The target is a MaoC-like domain-containing protein from a Phycisphaeraceae bacterium.

Target sequence: MKKKAAVYRYDEIDIGSVHSFTRTITHDDVLKFAELSGDLNPLHLSEVFGRSSQFGKNVVHGMLTASLFSTLLGMYCPGEKCLYLGQTLQFKMPLFYEETVKVKGTVVNKVDALNILTMKTEIFRDKDLIVSGEAQIQLID

Starting nanobody, numbered sequentially along the chain: QVQLQESGGGLVQAGGSLRLSCAASGSPISLYFTTWYRQAPGKQREWVATMSTGGTTAYASSVEGRFTLSRDNAKNTVYLQMNSLKPEDTAVYYCNLLRSRAEYWGQGTQVTVSS

In silico complex, binder last:
């Protein structure tokens, strides 16, 4: 895990720049997220329920997977000096316990008058797109 | 090694109440997500209710409002209070403890609700 947030000024961030990291989401992570969020839906927690579901086993909370965009923006780019304004999400495929994902952000637009970035945010398991969306972030100098 | 002992089942008339107990030994029960399941004859086992380690609860729609989970850490026991019982609640009820990479089951306790 990255231990120190990156520090970028607005003018240091180029359209087209790419930032990424990998993360394995464990069964323990799912239990912690269920505890934190209160989302105790048996689809995520009950082996009995997961086995009878359309997925054949438990699935990771979509919002737990998507929460990794917070790490992307807060630790990688833009890092320390930002305000996370908005995030769209599309859940494309299920993720299962103990799977490793790549979290990727691409700067696709900048609004210089407001110091706002738009980032395309994506999460992959190998070549499969699991979560997609866009983030808007304001840099604070 | 964690061991579970369920108790409190029995025969009760419709509209009545029972309290099931799941007593754990070998580890604090508060370290686990506790789940009750039930299985009626000829049916698949179904999820009834879950309590998180922090005490947050969730219930199946068929029992919501009638069943209540509680935990007594001093007795290392989780309870399922079952009120307004119906014949369709008749089943063997199983206690399950879940923690990362560890899962334990009780042997079950029979609940029979007569009309």
């Amino acid at each position: 895990m990255k231990k120190k947030a990156a520090v970028y000024r607005y003018d240091e961030i180029d359209i087209g720049s790419v930032h990424s990291f990998t993360r394995t989401i464990t069964h323990d992570d799912v239990l912690k997220f269920a505890e934190l969020s209160g989302d105790l839906n048996p689809l995520h927690l009950s082996e009995v329920f997961g086995r009878s579901s359309q997925f054949g086993k438990n699935v990771v909370h979509g919002m737990l997977t998507a929460s990794l965009f917070s790490t992307l923006l807060g630790m990688y780019c833009p890092g320390e000096k930002c305000l996370y304004l908005g995030q769209t999400l599309q859940f494309k495929m299920p993720l299962f316990y103990e799977e490793t994902v790549k979290v990727k952000g691409t700067v696709v637009n900048k609004v210089d008058a407001l110091n706002i970035l738009t980032m395309k945010t994506e999460i992959f398991r190998d070549k499969d797109l699991i979560v997609s969306g866009e983030a808007q972030i304001q840099l604070i100098d | 090694q964690v061991q579970l002992q369920e108790s409190g089942g029995g025969l009760v008339q419709a509209g009545g109440s029972l309290r099931l107990s799941c007593a754990a030994s070998g580890s604090p029960i508060s370290l686990y997500f506790t789940t009750w399941y039930r299985q009626a004859p000829g049916k698949q086992r179904e999820w009834v209710a879950t309590m998180s380690t922090g005490g947050t609860t969730a219930y199946a729609s068929s029992v919501e409002g009638r069943f209540t989970l509680s935990r007594d850490n001093a007795k290392n026991t989780v309870y399922l209070q079952m009120n307004s019982l119906k014949p369709e609640d008749t089943a063997v009820y199983y206690c399950n403890l879940l923690r990362s990479r560890a899962e334990y089951w009780g042997q079950g306790t029979q609940v029979t609700v007569s009309s």

All structures and binding effects described here are predicted by computation, and none has been measured.

What does F33L+T53R+S100G do? In the binder, Phe33 of CDR1 rests on the target's Leu31, Ala34, Leu40 and Leu45, Thr53 of CDR2 hydrogen-bonds to target Glu35, and Ser100 of CDR3 touches target Asp28. The mutant is predicted to bind far worse, leaving the baseline (the best design so far) unchanged. No reliable pose emerges, and no single edit can be blamed.

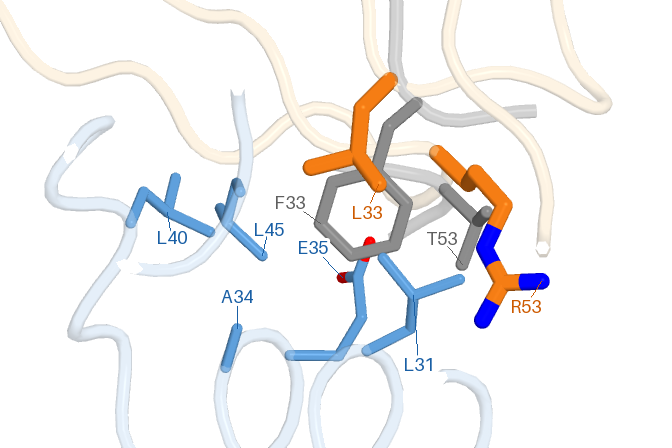
F33L+T53R is shown with target Leu31, Ala34, Glu35, Leu40 and Leu45, with old side chains gray, new ones orange and target residues blue. The close-ups each come from a single predicted structure, whose polar contacts are dashed; a bond that most other predictions lack is treated as absent in the text.

How does T56K fare, given that this CDR2 threonine leans on target Leu40? It outperforms in silico and becomes the baseline. Lys56 hydrogen-bonds to the backbone of target Glu35 and lies against Gly38, probably because its longer side chain reaches where threonine cannot.

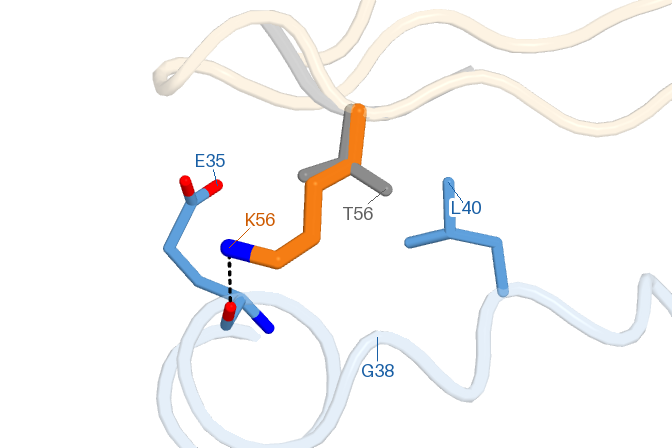
T56K is shown with target Glu35, Gly38 and Leu40.

What follows from F33Y+S52D? Binder Phe33 now touches target Leu31, Ala34 and Leu45, while Ser52 of CDR2 hydrogen-bonds to target Glu35 and contacts Leu40. The mutant is far inferior by the score and has no trustworthy pose. Asp52 might repel target Glu35, though the tyrosine could also be responsible.

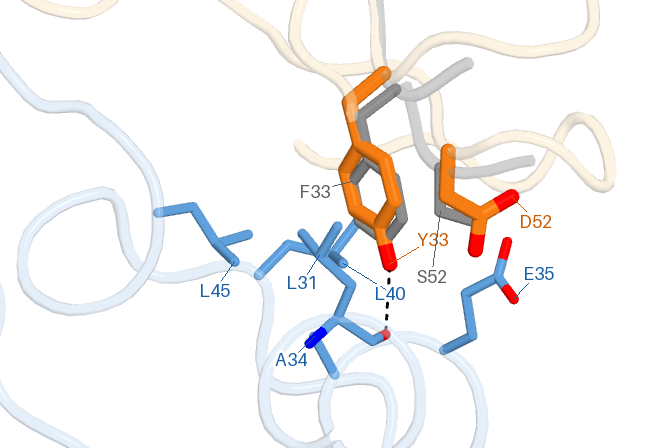
F33Y+S52D is shown with target Leu31, Ala34, Glu35, Leu40 and Leu45.

And S52G+G54R+R99S? Binder Ser52 and the backbone of Gly54 both hydrogen-bond to target Glu35, while Arg99 of CDR3 only grazes target His27 and Leu31. The mutant underperforms badly in silico. All three new residues make only faint contact, although binder Phe33 gains Glu35 and Ser100 bonds to Asp28. Losing the CDR2 hydrogen bonds is a plausible cause.

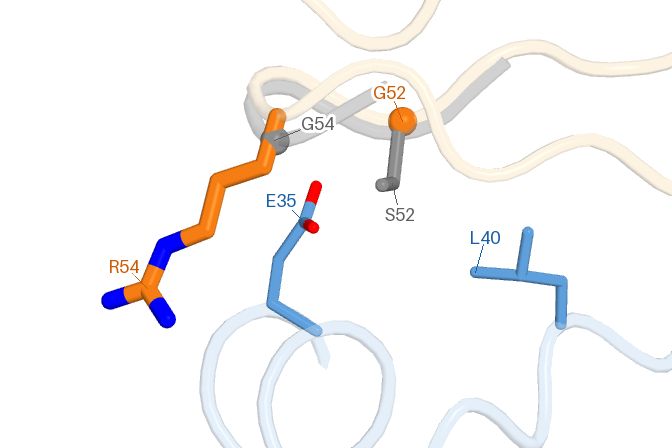
S52G+G54R is shown with target Glu35 and Leu40.

What happens with S100D+R101K in CDR3, where Ser100 touches target Asp28 and Arg101 forms a salt bridge with target Glu98? The pair is superior by the score and is carried forward. Yet the salt bridge disappears, Lys101 merely brushes target His27, and Asp100 sits against the like-charged Asp28. These contacts do not explain the gain.

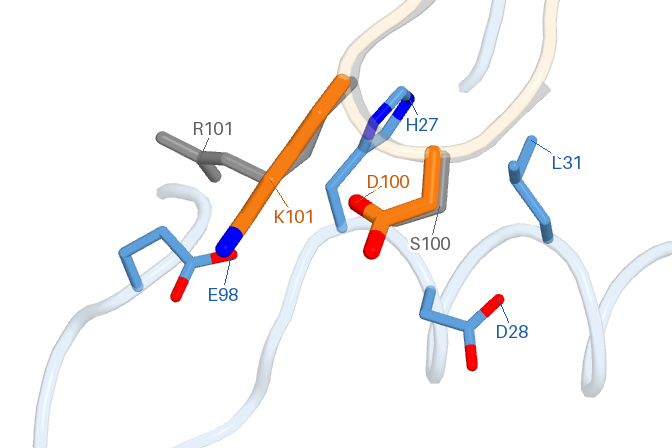
S100D+R101K is shown with target His27, Asp28, Leu31 and Glu98.

How does F33L do alone, replacing the ring that covers target Leu31, Ala34 and Leu45? It is predicted to bind worse. Leu33 keeps only Leu45, and binder Thr53 loses a hydrogen bond to Glu35 even as Lys56 gains a salt bridge there. Leucine seems too small to span this nonpolar patch.

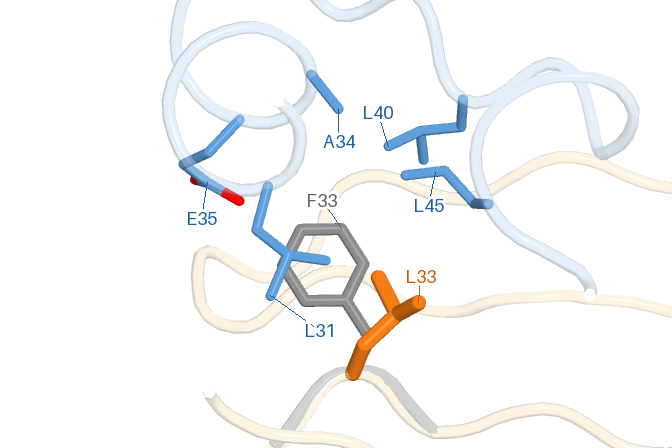
F33L is shown with target Leu31, Ala34, Glu35, Leu40 and Leu45.

What of S52K, at the serine that bonds to target Glu35 and touches Leu40? The mutant is far inferior by the score, with no dependable pose. Lysine's charge complements glutamate, but the site probably has room only for a short side chain.

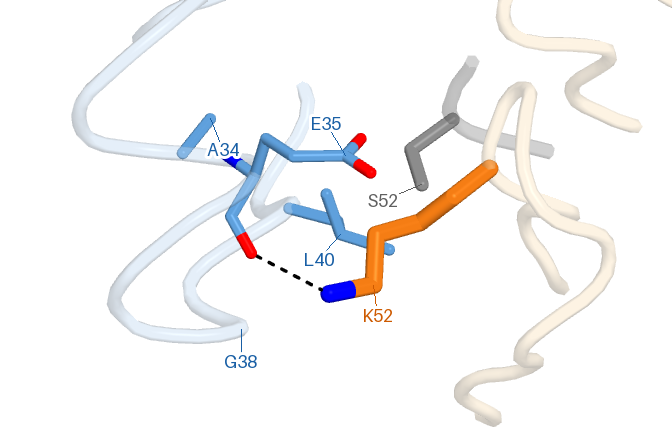
S52K is shown with target Ala34, Glu35, Gly38 and Leu40.

Where does K56R+D100F lead? Binder Lys56 engages target Gly38 and the Glu35 backbone, and Asp100 lies against target Asp28. Predicted binding is much worse. Arg56 keeps the lysine's contacts and Phe100 still touches Asp28, without the like charge, so the contacts leave the drop unexplained.

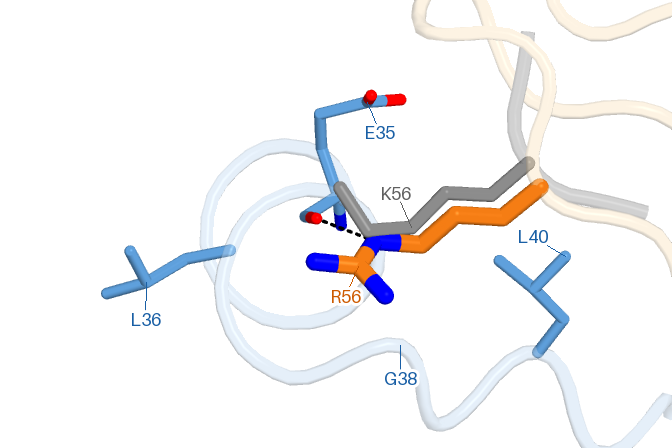
K56R is shown with target Glu35, Leu36, Gly38 and Leu40.

What does T53K+D100Q bring? Binder Thr53 bonds to target Glu35 through both backbone and side chain, and Asp100 adjoins target Asp28. The mutant underperforms in silico. Lys53 retains only the backbone bond, while Gln100 stays against Asp28. The missing threonine hydroxyl may matter, but the edits are not separated.

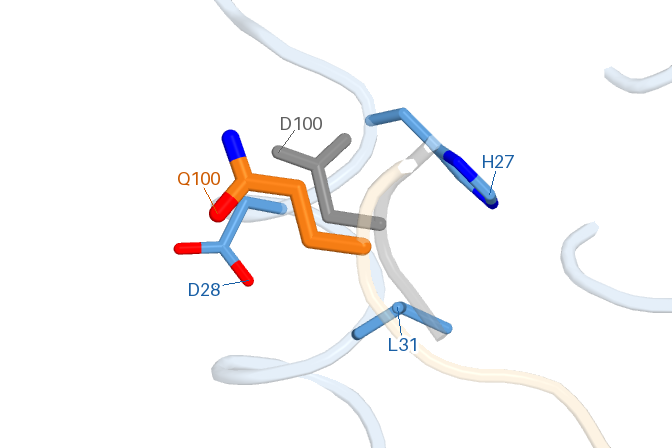
D100Q is shown with target His27, Asp28 and Leu31.

How does G55R+L98E compare, when Gly55 of CDR2 scarcely meets target Glu35 and Leu98 of CDR3 rests on target His27? By the score it is greatly inferior. Arg55 finds no stable partner, although Glu98 and the Asp100 backbone hydrogen-bond to His27 and Phe33 reaches Glu35. Binder Glu103 also ends up near target Glu47, and that repulsion may contribute.

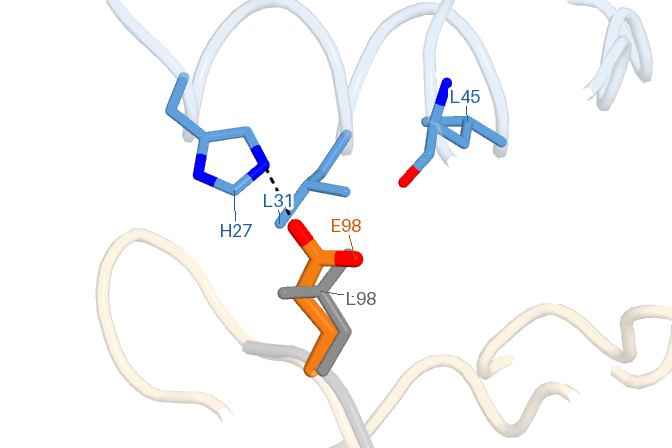
L98E is shown with target His27, Leu31 and Leu45.

What is the effect of G54L+T57I in CDR2? The Gly54 backbone bonds to target Glu35, and Thr57 just skims target Leu40. The mutant is predicted to bind worse. Leu54 keeps the bond and, like binder Phe33, now presses on Glu35. Ile57 remains marginal, and Lys56 loses target Gly38. Nonpolar bulk may be a poor neighbor for the glutamate.

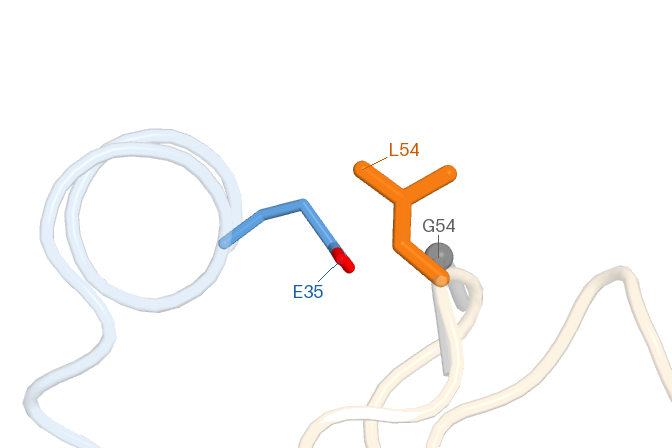
G54L is shown with target Glu35.

And F33I+G54I, which replaces the ring on target Leu31, Ala34 and Leu45 and the glycine bonded to Glu35? It underperforms by a wide margin in silico and yields no credible pose. Either branched side chain could fit badly.

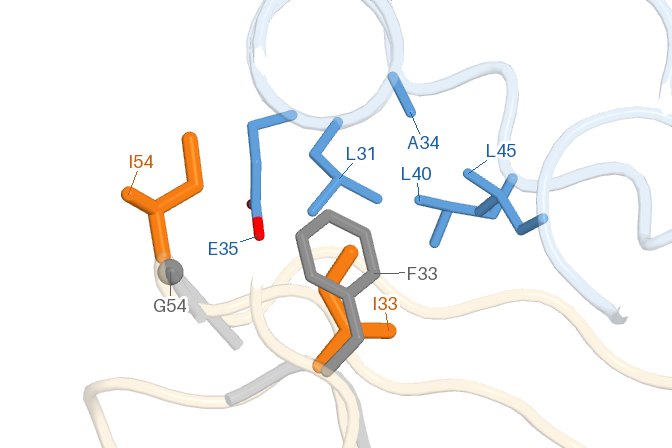
F33I+G54I is shown with target Leu31, Ala34, Glu35, Leu40 and Leu45.

How does F33W fare on that same patch of target Leu31, Ala34 and Leu45? It is predicted to bind far worse. Trp33 keeps those contacts and adds Glu35 and Leu40, but binder Ser52 loses Leu40. The larger ring may crowd its neighbors, so broader contact need not mean a better fit.

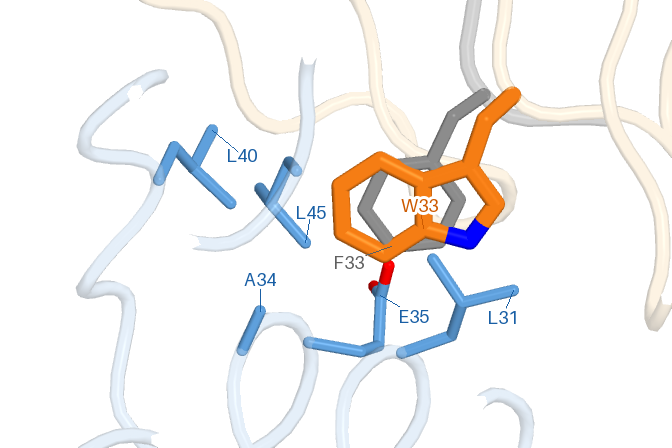
F33W is shown with target Leu31, Ala34, Glu35, Leu40 and Leu45.

What does R99N do, where the arginine only lightly meets target His27 and Leu31? The mutant is about level by the score, and the baseline stays. Asn99 is just as peripheral, suggesting that this side chain contributes little.

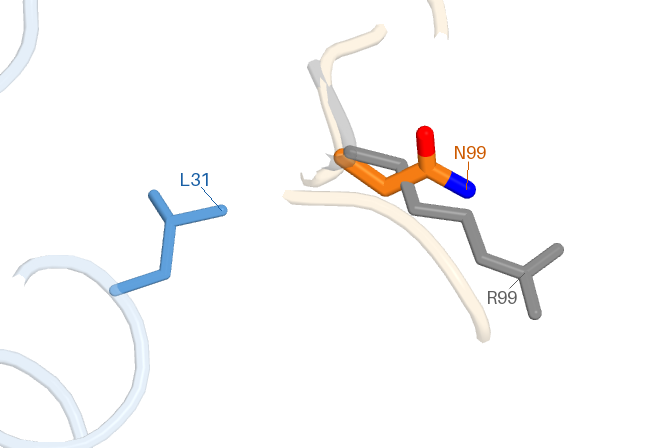
R99N is shown with target Leu31.

What comes of G54Y, at the glycine whose backbone bonds to target Glu35? It is inferior by the score. Tyr54 preserves the bond and lies against Glu35. As with leucine, uncharged bulk appears to offer the carboxylate little.

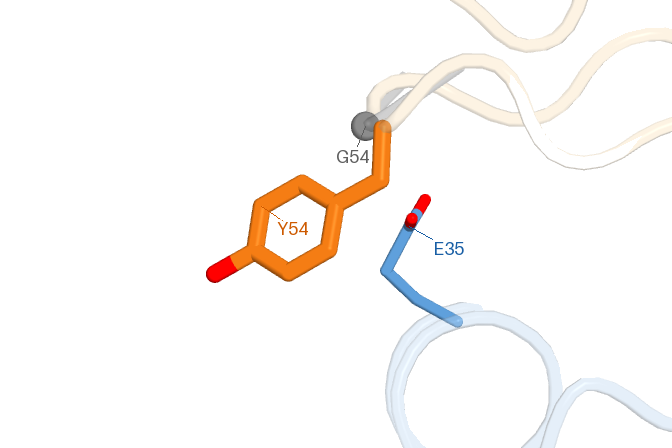
G54Y is shown with target Glu35.

How about S52L+G54E+L98V? Binder Ser52 and Gly54 hold target Glu35, Ser52 also touches Leu40, and Leu98 rests on target His27. Predicted binding is far worse, and the pose is too uncertain to read. Crowding at position 52 and repulsion between binder Glu54 and target Glu35 are both possible.

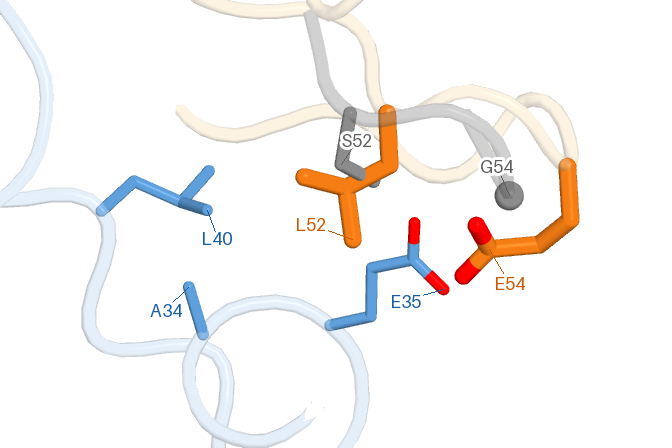
S52L+G54E is shown with target Ala34, Glu35 and Leu40.

What does G54R+A58F+R99S do? The binder's Gly54 backbone bonds to target Glu35, Ala58 of CDR2 touches target Leu40, and Arg99 grazes target His27 and Leu31. The mutant outperforms in silico and becomes the baseline. Arg54 forms a salt bridge with Glu35, Phe58 covers Glu35, Gly38 and Leu40, and Ser99 stays peripheral. The pose shifts: binder Phe33 leaves Ala34 and Leu45, framework Tyr37 trades its Ser46 hydrogen bond for contact with Pro42 and Phe49, and framework Arg45 also meets Phe49. G54R and R99S fared badly alongside S52G on an earlier baseline, so their value may depend on keeping Ser52 or adding Phe58.

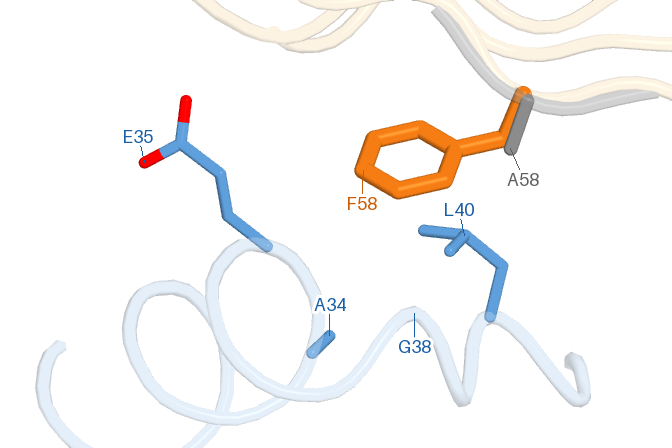
A58F is shown with target Ala34, Glu35, Gly38 and Leu40, with the old binder laid onto the new pose.

The best design overall carries G54R+T56K+A58F+R99S+S100D+R101K. It is predicted to bind far better than the start, with a confidently modelled interface.

Its sequence: QVQLQESGGGLVQAGGSLRLSCAASGSPISLYFTTWYRQAPGKQREWVATMSTRGKTFYASSVEGRFTLSRDNAKNTVYLQMNSLKPEDTAVYYCNLLSDKAEYWGQGTQVTVSS

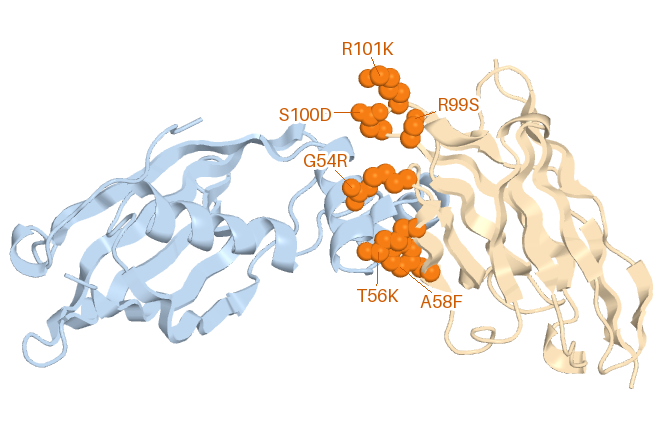
The whole final complex is shown with the target pale blue, the binder pale orange and the side chains that differ from the start as orange spheres.

The predictions favor a binder whose CDR2 surrounds target Glu35, with a small hydrogen-bonding serine at 52, an arginine salt bridge from 54 and a lysine at 56 reaching the target's backbone. They also favor nonpolar cover for the target's leucines: binder Phe33 on Leu31 and Leu40, Phe58, Trp47 and Thr50 on Leu40, and Leu98 on Leu31 and Leu45. Framework Tyr37, Arg45 and Trp105 gather around target Phe49. Binder position 99 appears tolerant, while the support for Arg54, Phe58, Asp100 and Lys101 comes only from combined edits.

The predictions argue against shrinking or enlarging binder Phe33, placing a long side chain at 52, or adding uncharged bulk at 54. They also caution against judging by contacts alone, since Trp33 touches more of the target yet ranks far lower, and the best design leaves its Asp100 and Glu103 beside the like charges of target Asp28 and Glu47.